Mutating a minibinder against a KCTD6-like protein

The target was the BTB/POZ domain-containing protein KCTD6-like, from Echinodermata.

Target sequence: MDLHEDDVLELNVGGCFYSTNRSTLTRYPDSMLGAMFSGRLPSKVDQCNRYIIDGDGPTFRHVLNFLRRSKLILPDGFKEWDILSIEADFYQIEDLIRLIEKAREQIRRDEERERTRAY

Starting binder sequence: SSERARRRFKMLFMYALWALGLESEEDIEELFEEAYEIFNSIVDDIDELTDEEVVEIIKALIEYIRARR

Modelled complex:
Amino acid sequence: MDLHEDDVLELNVGGCFYSTNRSTLTRYPDSMLGAMFSGRLPSKVDQCNRYIIDGDGPTFRHVLNFLRRSKLILPDGFKEWDILSIEADFYQIEDLIRLIEKAREQIRRDEERERTRAY
Amino acid sequence: SSERARRRFKMLFMYALWALGLESEEDIEELFEEAYEIFNSIVDDIDELTDEEVVEIIKALIEYIRARR
């Protein structure tokens, strides 16, 4: 009896390689990744049997960490907000889109507070 | 809800662009809005369609829109 229902998938995201569980990719079933890896939409593989995803490879690290932890986890001094927003929208991960906008609004507020601080 | 239907259509629209190789010089948001408007005029309930069925309709809509431009 096979007690393992969750398989490890190898991904090729814009030429960057990732390994993760199917359950991670399908945690948000209304997303493009949820549709592809739950079998509702076709998926293609490369020559090495990695699933091809035409997204920005380096940015996918952050998308995948969101799928893993359900939290927006970014390095200190993260600057690439526009591309992260575009990629989250590409995958249609609604909770991530909302967290990115919330984080960006907080940054705008902090910058305005700093500009108006009295000496 | 109509917000959920729009989000599902957008996800499938983005998938179709990528998976069917439908890259374009045109404004993707403008193409989306036009396609979604036509889709709603001919489909009563997106929830009665599979993801693959919606993708086939999206392909046809994009081809139709481009043919008229």

All structures and changes in binding described here were predicted by computer, and none was measured experimentally.

The first mutant of the binder was M11->A + W18->N + A19->Y + Y36->K. On helix 1, M11 lay against target S31, M32, A35 and Q92, W18 covered target M36, I53, D54 and F90, and A19 grazed target K44. Y36, on helix 2, had no lasting contact. The calculation favored this mutant, which became the incumbent, the base for further mutations. N18 hydrogen-bonded to the target backbone at I52 and D54 and touched M32 and F90. Y19 rested on target P42 and K44, with a backbone hydrogen bond to the latter. A11 kept target S31 and Q92, K36 stayed free, and the unchanged M14 gained target M32 and F90. The new hydrogen bonds and aromatic packing probably helped, although no single mutation could be credited.

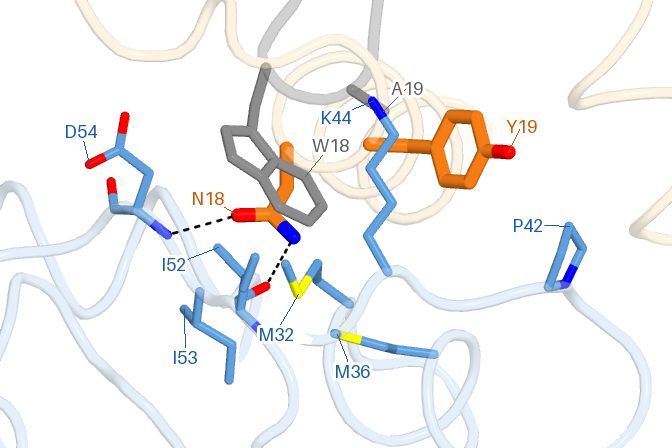
W18->N + A19->Y near target M32, P42, K44, I52 and D54, with old side chains gray, new ones orange and target residues blue. Here and below, any dashes link polar atoms that lie close in one sampled model; the discussion ignores those that don't recur across predictions.

Y15->R + Y19->V replaced two tyrosines on helix 1. Y15 had touched target M36 and L41 and hydrogen-bonded to the P42 backbone, while Y19 lay on target P42 and K44. The pair was strongly disfavored. The binder could no longer be placed reliably, which suggested that this largely nonpolar patch needed one or both rings.

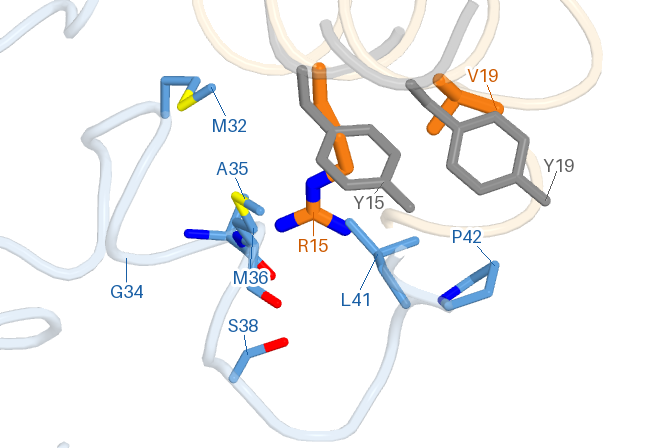
Y15->R + Y19->V overlaid on the incumbent's pose, near target M36, L41 and P42.

In R7->M + Y19->A, the residues replaced were a helix 1 arginine, then salt-bridged to target E94, and the tyrosine on target P42 and K44. The calculation disfavored the change. M7 touched target D30 instead, and A19 kept only the backbone hydrogen bond to target K44. Losing either the charge pair or the ring's packing could have been responsible.

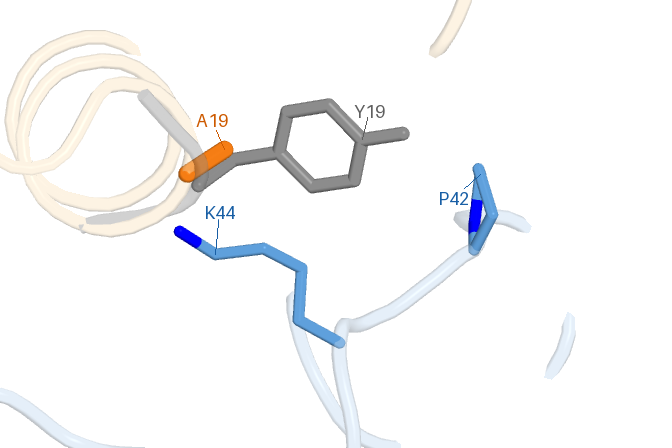
Y19->A beside target P42 and K44.

Next came K10->R + E25->Y. K10, on helix 1, formed a salt bridge with target D89 and touched Q92, whereas the binder's loop residue E25 had no stable partner. This mutant was favored by the calculation, and both mutations entered the incumbent. R10 kept the lysine's partners, and Y25 remained off the interface. On helix 3, binder E52 gained target R40 and L41 as binder D51 left L41, while binder E29 drew near the like-charged target D89. Arginine's broad charged group may have suited D89 better, but its effect was not isolated.

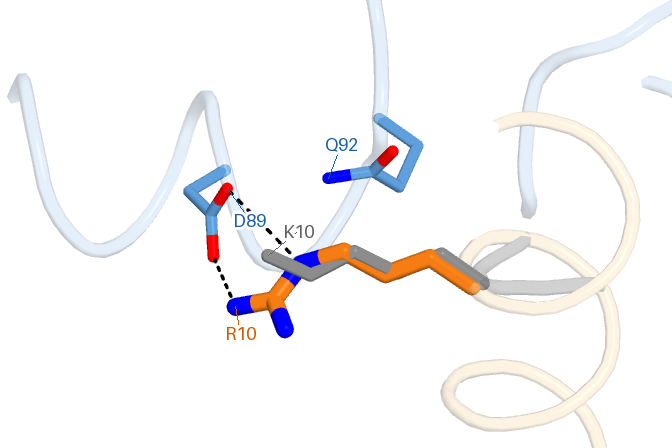
K10->R beside target D89 and Q92.

F32->W + A35->K altered two binder residues on helix 2, neither in steady contact with the target. The calculation disfavored it heavily. The new side chains made no steady contact either, yet binder A11 lost target Q92 and binder L22 lost its packing against target D54. Direct contacts did not explain the result, though the larger residues may have disturbed the packing of the binder's own helices.

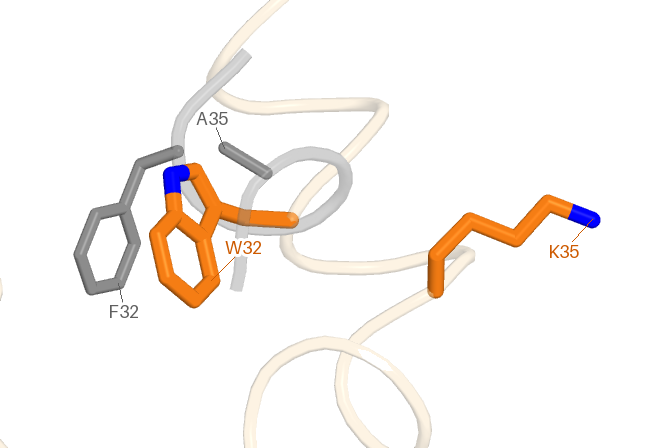
F32->W + A35->K with the old binder overlaid on the new pose and no target residue close enough to draw.

R7->K + L22->V shortened two side chains. R7 leaned on target E94, and L22, in the loop after helix 1, touched target D54 and F90 and made a backbone hydrogen bond to D54. The calculation was essentially indifferent, so the incumbent stayed. K7 only brushed target Q92 and E94, while V22 preserved the leucine's contacts. Both positions seemed to tolerate a conservative replacement.

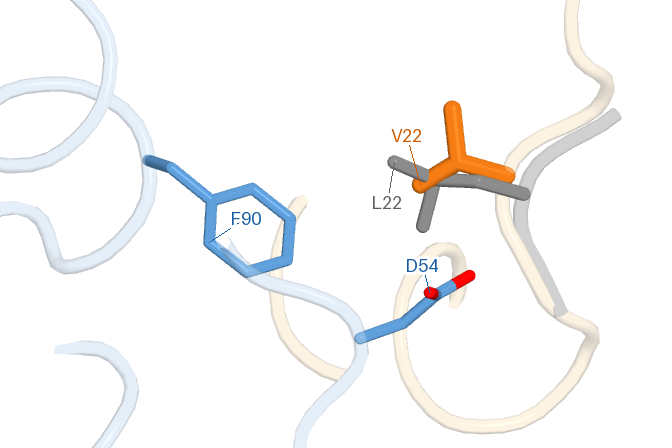
L22->V beside target D54 and F90.

A11->I + M14->Q + Y19->L + D51->N spanned two helices. A11 had sat against target S31 and Q92, M14 against target M32 and F90, and Y19 against target P42 and K44, while D51 on helix 3 paired with target R40. This combination was disfavored by a wide margin. I11 reached target D30 and S31, but Q14, L19 and N51 made only glancing contacts. Weaker nonpolar packing and the loss of D51's salt bridge were both plausible costs.

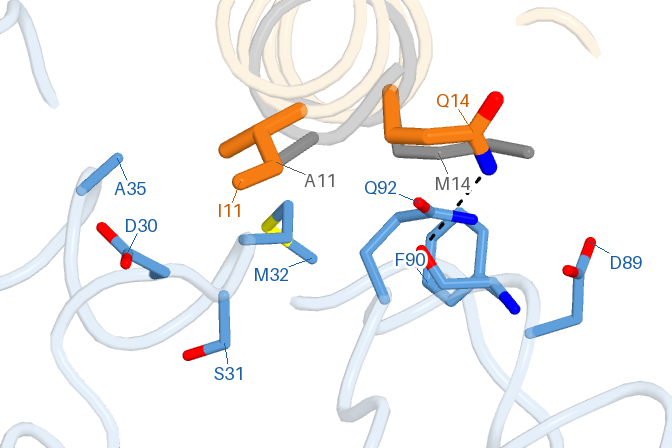
A11->I + M14->Q among target D30, S31, M32, F90 and Q92.

The mutant R10->V + A11->V + N18->E + L22->Q changed the arginine paired with target D89, the alanine by target S31 and Q92, the asparagine bonded to the target backbone at I52 and D54, and the leucine on target D54 and F90. It was strongly disfavored by the calculation, and no dependable binding pose emerged. Valine could not form a salt bridge, and E18 would have brought negative charge toward target D54, so electrostatics may have contributed.

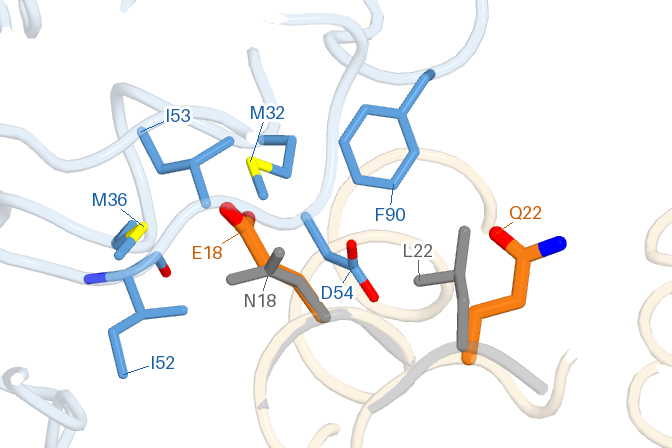
N18->E + L22->Q overlaid on the incumbent's pose, near target I52, D54 and F90.

A11->L + K59->A enlarged the alanine beside target S31 and Q92 and trimmed a helix 3 lysine that skimmed target P42. The calculation disfavored this mutant. L11 spread over target D30, S31, M32 and Q92, A59 had no stable contact, and binder N18 lost its packing on target M32. Leucine may have shifted the helix, although the missing lysine could also have mattered. Broader contact at one position did not guarantee better predicted binding.

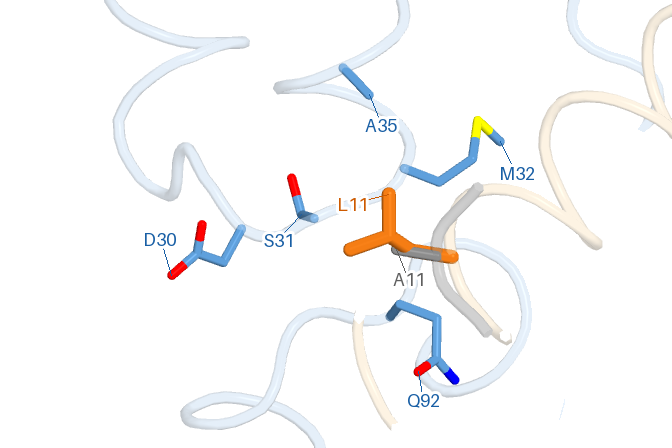
A11->L among target D30, S31, M32, A35 and Q92.

The same leucine appeared in A11->L + Y19->W, replacing the alanine at target S31 and Q92 while tryptophan replaced the tyrosine at target P42 and K44. The result was neither favored nor disfavored, and the incumbent was retained. L11 touched target D30, S31 and M32. W19 covered target P42, S43 and K44 and kept the backbone hydrogen bond. Another aromatic residue therefore seemed acceptable at 19, and leucine at 11 was either harmless here or offset by the tryptophan.

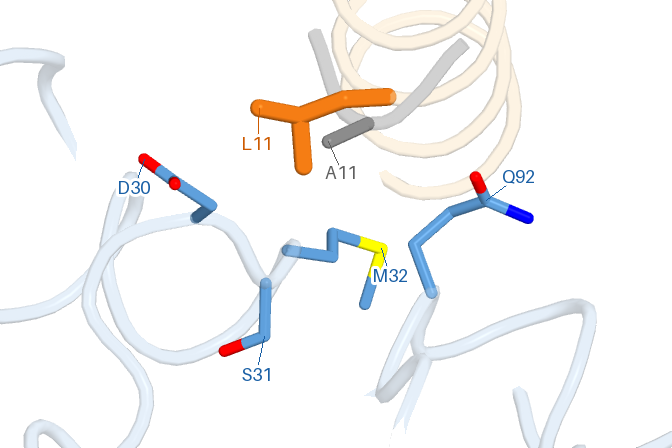
A11->L beside target D30, S31, M32 and Q92.

R10->H + Y15->D + Y19->D + L22->V replaced the partner of target D89, the tyrosines lying along target M36, L41, P42 and K44, and the leucine at target D54 and F90. The calculation sharply disfavored it and gave no trustworthy placement. Since V22 had been tolerated earlier, the likelier causes were short, charged aspartates on a nonpolar surface and a mostly neutral histidine in place of the salt bridge.

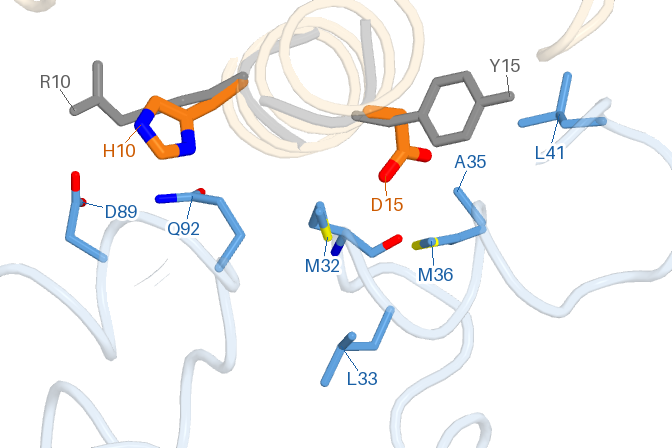
Y15->D + R10->H overlaid on the incumbent's pose, near target M36, L41, D89 and Q92.

R10->K + A11->M + N18->L + Y19->M restored two starting residues and introduced two new ones. In the incumbent, R10 and A11 met target D89, Q92 and S31, N18 bonded to the target backbone, and Y19 covered target P42 and K44. The mutant was heavily disfavored. K10 and M11 recovered their original contacts, but L18 lay on target D54 and F90 without hydrogen bonds, and M19 touched only target K44. Leucine resembles asparagine in size, so the loss of polar bonding was a reasonable suspect, alongside the missing ring at 19.

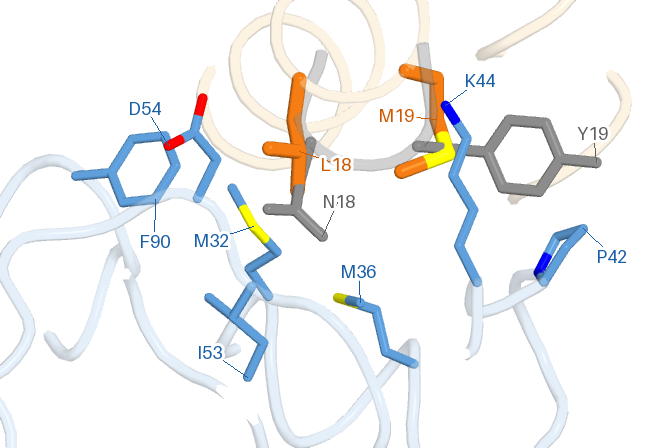
N18->L + Y19->M among target P42, K44, D54 and F90.

In R10->E + Y15->E + N18->Q + V55->F, the old residues had respectively engaged target D89, the target patch at M36, L41 and P42, the target backbone at I52 and D54, and, from helix 3, target L41. The calculation strongly disfavored this set, leaving the pose uncertain. E10 would probably have repelled target D89, and E15 offered charge where a ring had packed. The effects of Q18 and F55 could not be separated from these.

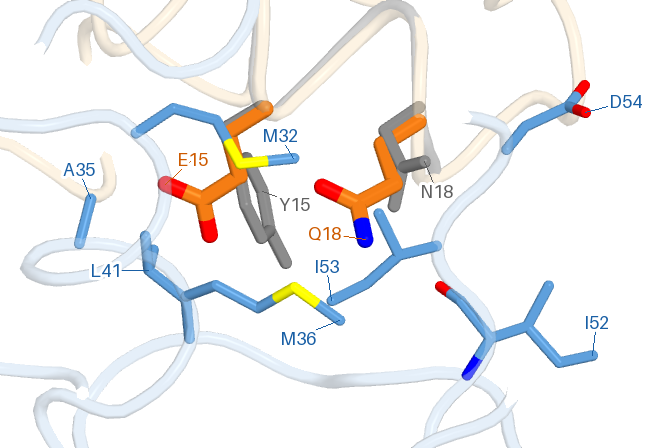
N18->Q + Y15->E overlaid on the incumbent's pose, near target M36, L41, I52 and D54.

R7->T + R10->K + Y15->F + N18->L altered the arginines facing target E94 and D89, plus the side chains hydrogen-bonded to the target backbone at P42, I52 and D54. It was disfavored by a large margin, with no reliable docking arrangement. F15 and L18 retained roughly the old shapes but lacked the hydroxyl and amide groups, hinting that shape alone was insufficient, though the arginine changes may have added to the loss.

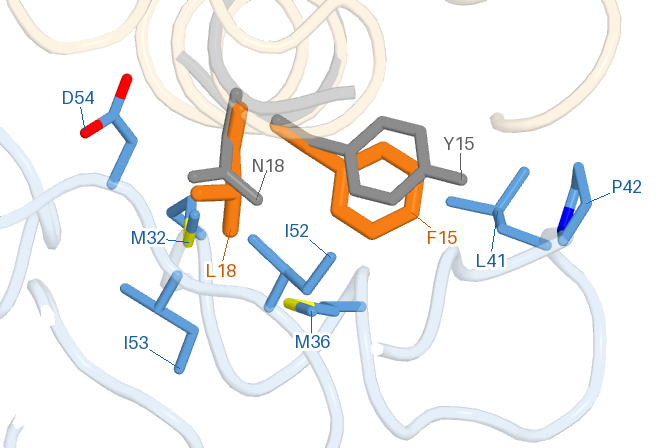
N18->L + Y15->F overlaid on the incumbent's pose, near target M36, L41, P42, I52 and D54.

M14->F + N18->Y put rings at two positions that touched target M32 and F90, with N18 also bonding to target I52 and D54. The calculation disfavored the mutant strongly. F14 kept its predecessor's partners and added target Q92. Y18 turned toward target M36 and K44, hydrogen-bonding to the K44 and I52 backbone but giving up D54, M32 and F90. The tyrosine was probably too large for the asparagine's niche, although F14 was not tested alone.

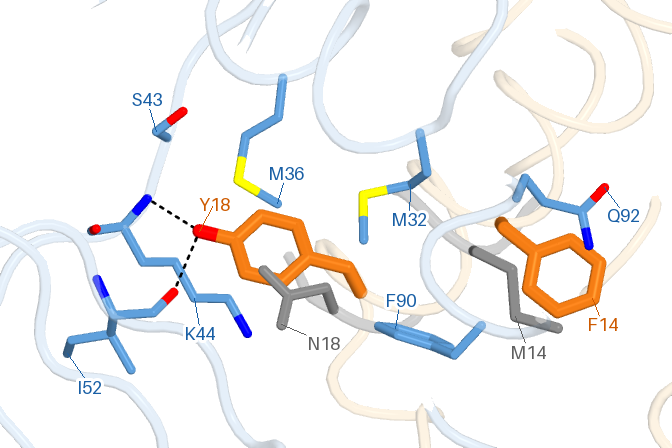
N18->Y + M14->F among target M32, M36, K44, I52, F90 and Q92.

A11->L + L12->I + M14->I + Y19->S ran along helix 1. A11 had touched target S31 and Q92, L12 had just reached target A35, M14 had rested on target M32 and F90, and Y19 on target P42 and K44. This mutant was greatly disfavored by the calculation. L11 and I14 still packed against the target, but I12 had no steady partner and S19 scarcely met target K44. Binder E52 and V55 also lost their packing on target L41. Removal of the ring at 19 and loosening of helix 3's contacts were plausible causes.

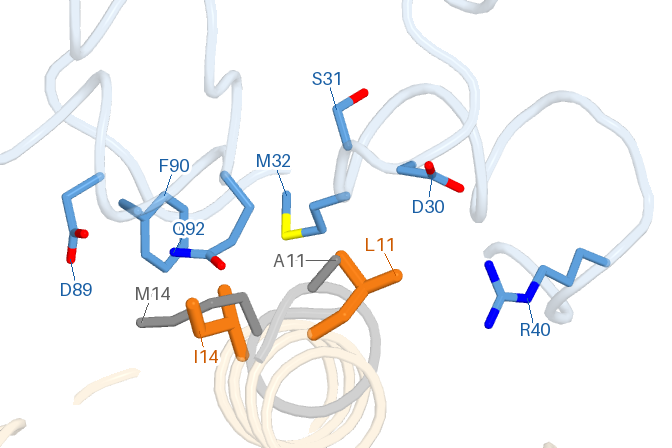
A11->L + M14->I among target S31, M32, F90 and Q92.

The best design overall was thus the fourth mutant, carrying K10->R + M11->A + W18->N + A19->Y + E25->Y + Y36->K. The calculation strongly favored it over the starting binder, and its interface was predicted with confidence.

Final binder sequence: SSERARRRFRALFMYALNYLGLESYEDIEELFEEAKEIFNSIVDDIDELTDEEVVEIIKALIEYIRARR

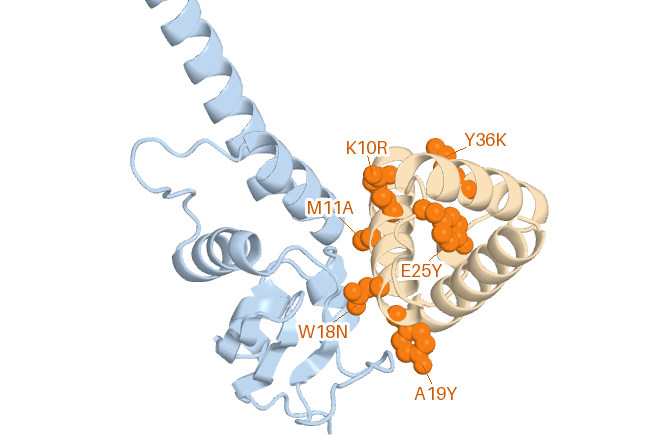
The whole final complex, with the target pale blue, the binder pale orange and side chains that differ from the start as orange spheres.

Against this target, the predictions favored an interface carried mainly by helix 1. Its main features were a positive residue at binder position 10, arginine in the best design, facing target D89; tyrosine at 15, packing on target M36 and L41 and bonding to the P42 backbone; a compact asparagine at 18, bonding to the target backbone at I52 and D54; and tyrosine or tryptophan at 19, over target P42 and K44. Alanine sufficed at 11, where larger residues brought no evident gain, and methionine at 14 covered target M32 and F90. Support came from arginine or lysine at 7 near target E94, leucine or valine at 22 near target F90, and helix 3, where D51 and E52 paired with target R40 and V55 met target L41.

The predictions disfavored mutants that placed acidic residues at 10, 15, 18 or 19, removed the ring at 19, replaced Y15 or N18, or enlarged binder positions 32 and 35 on helix 2. Because every mutant combined several mutations, these preferences for individual positions remained inferences.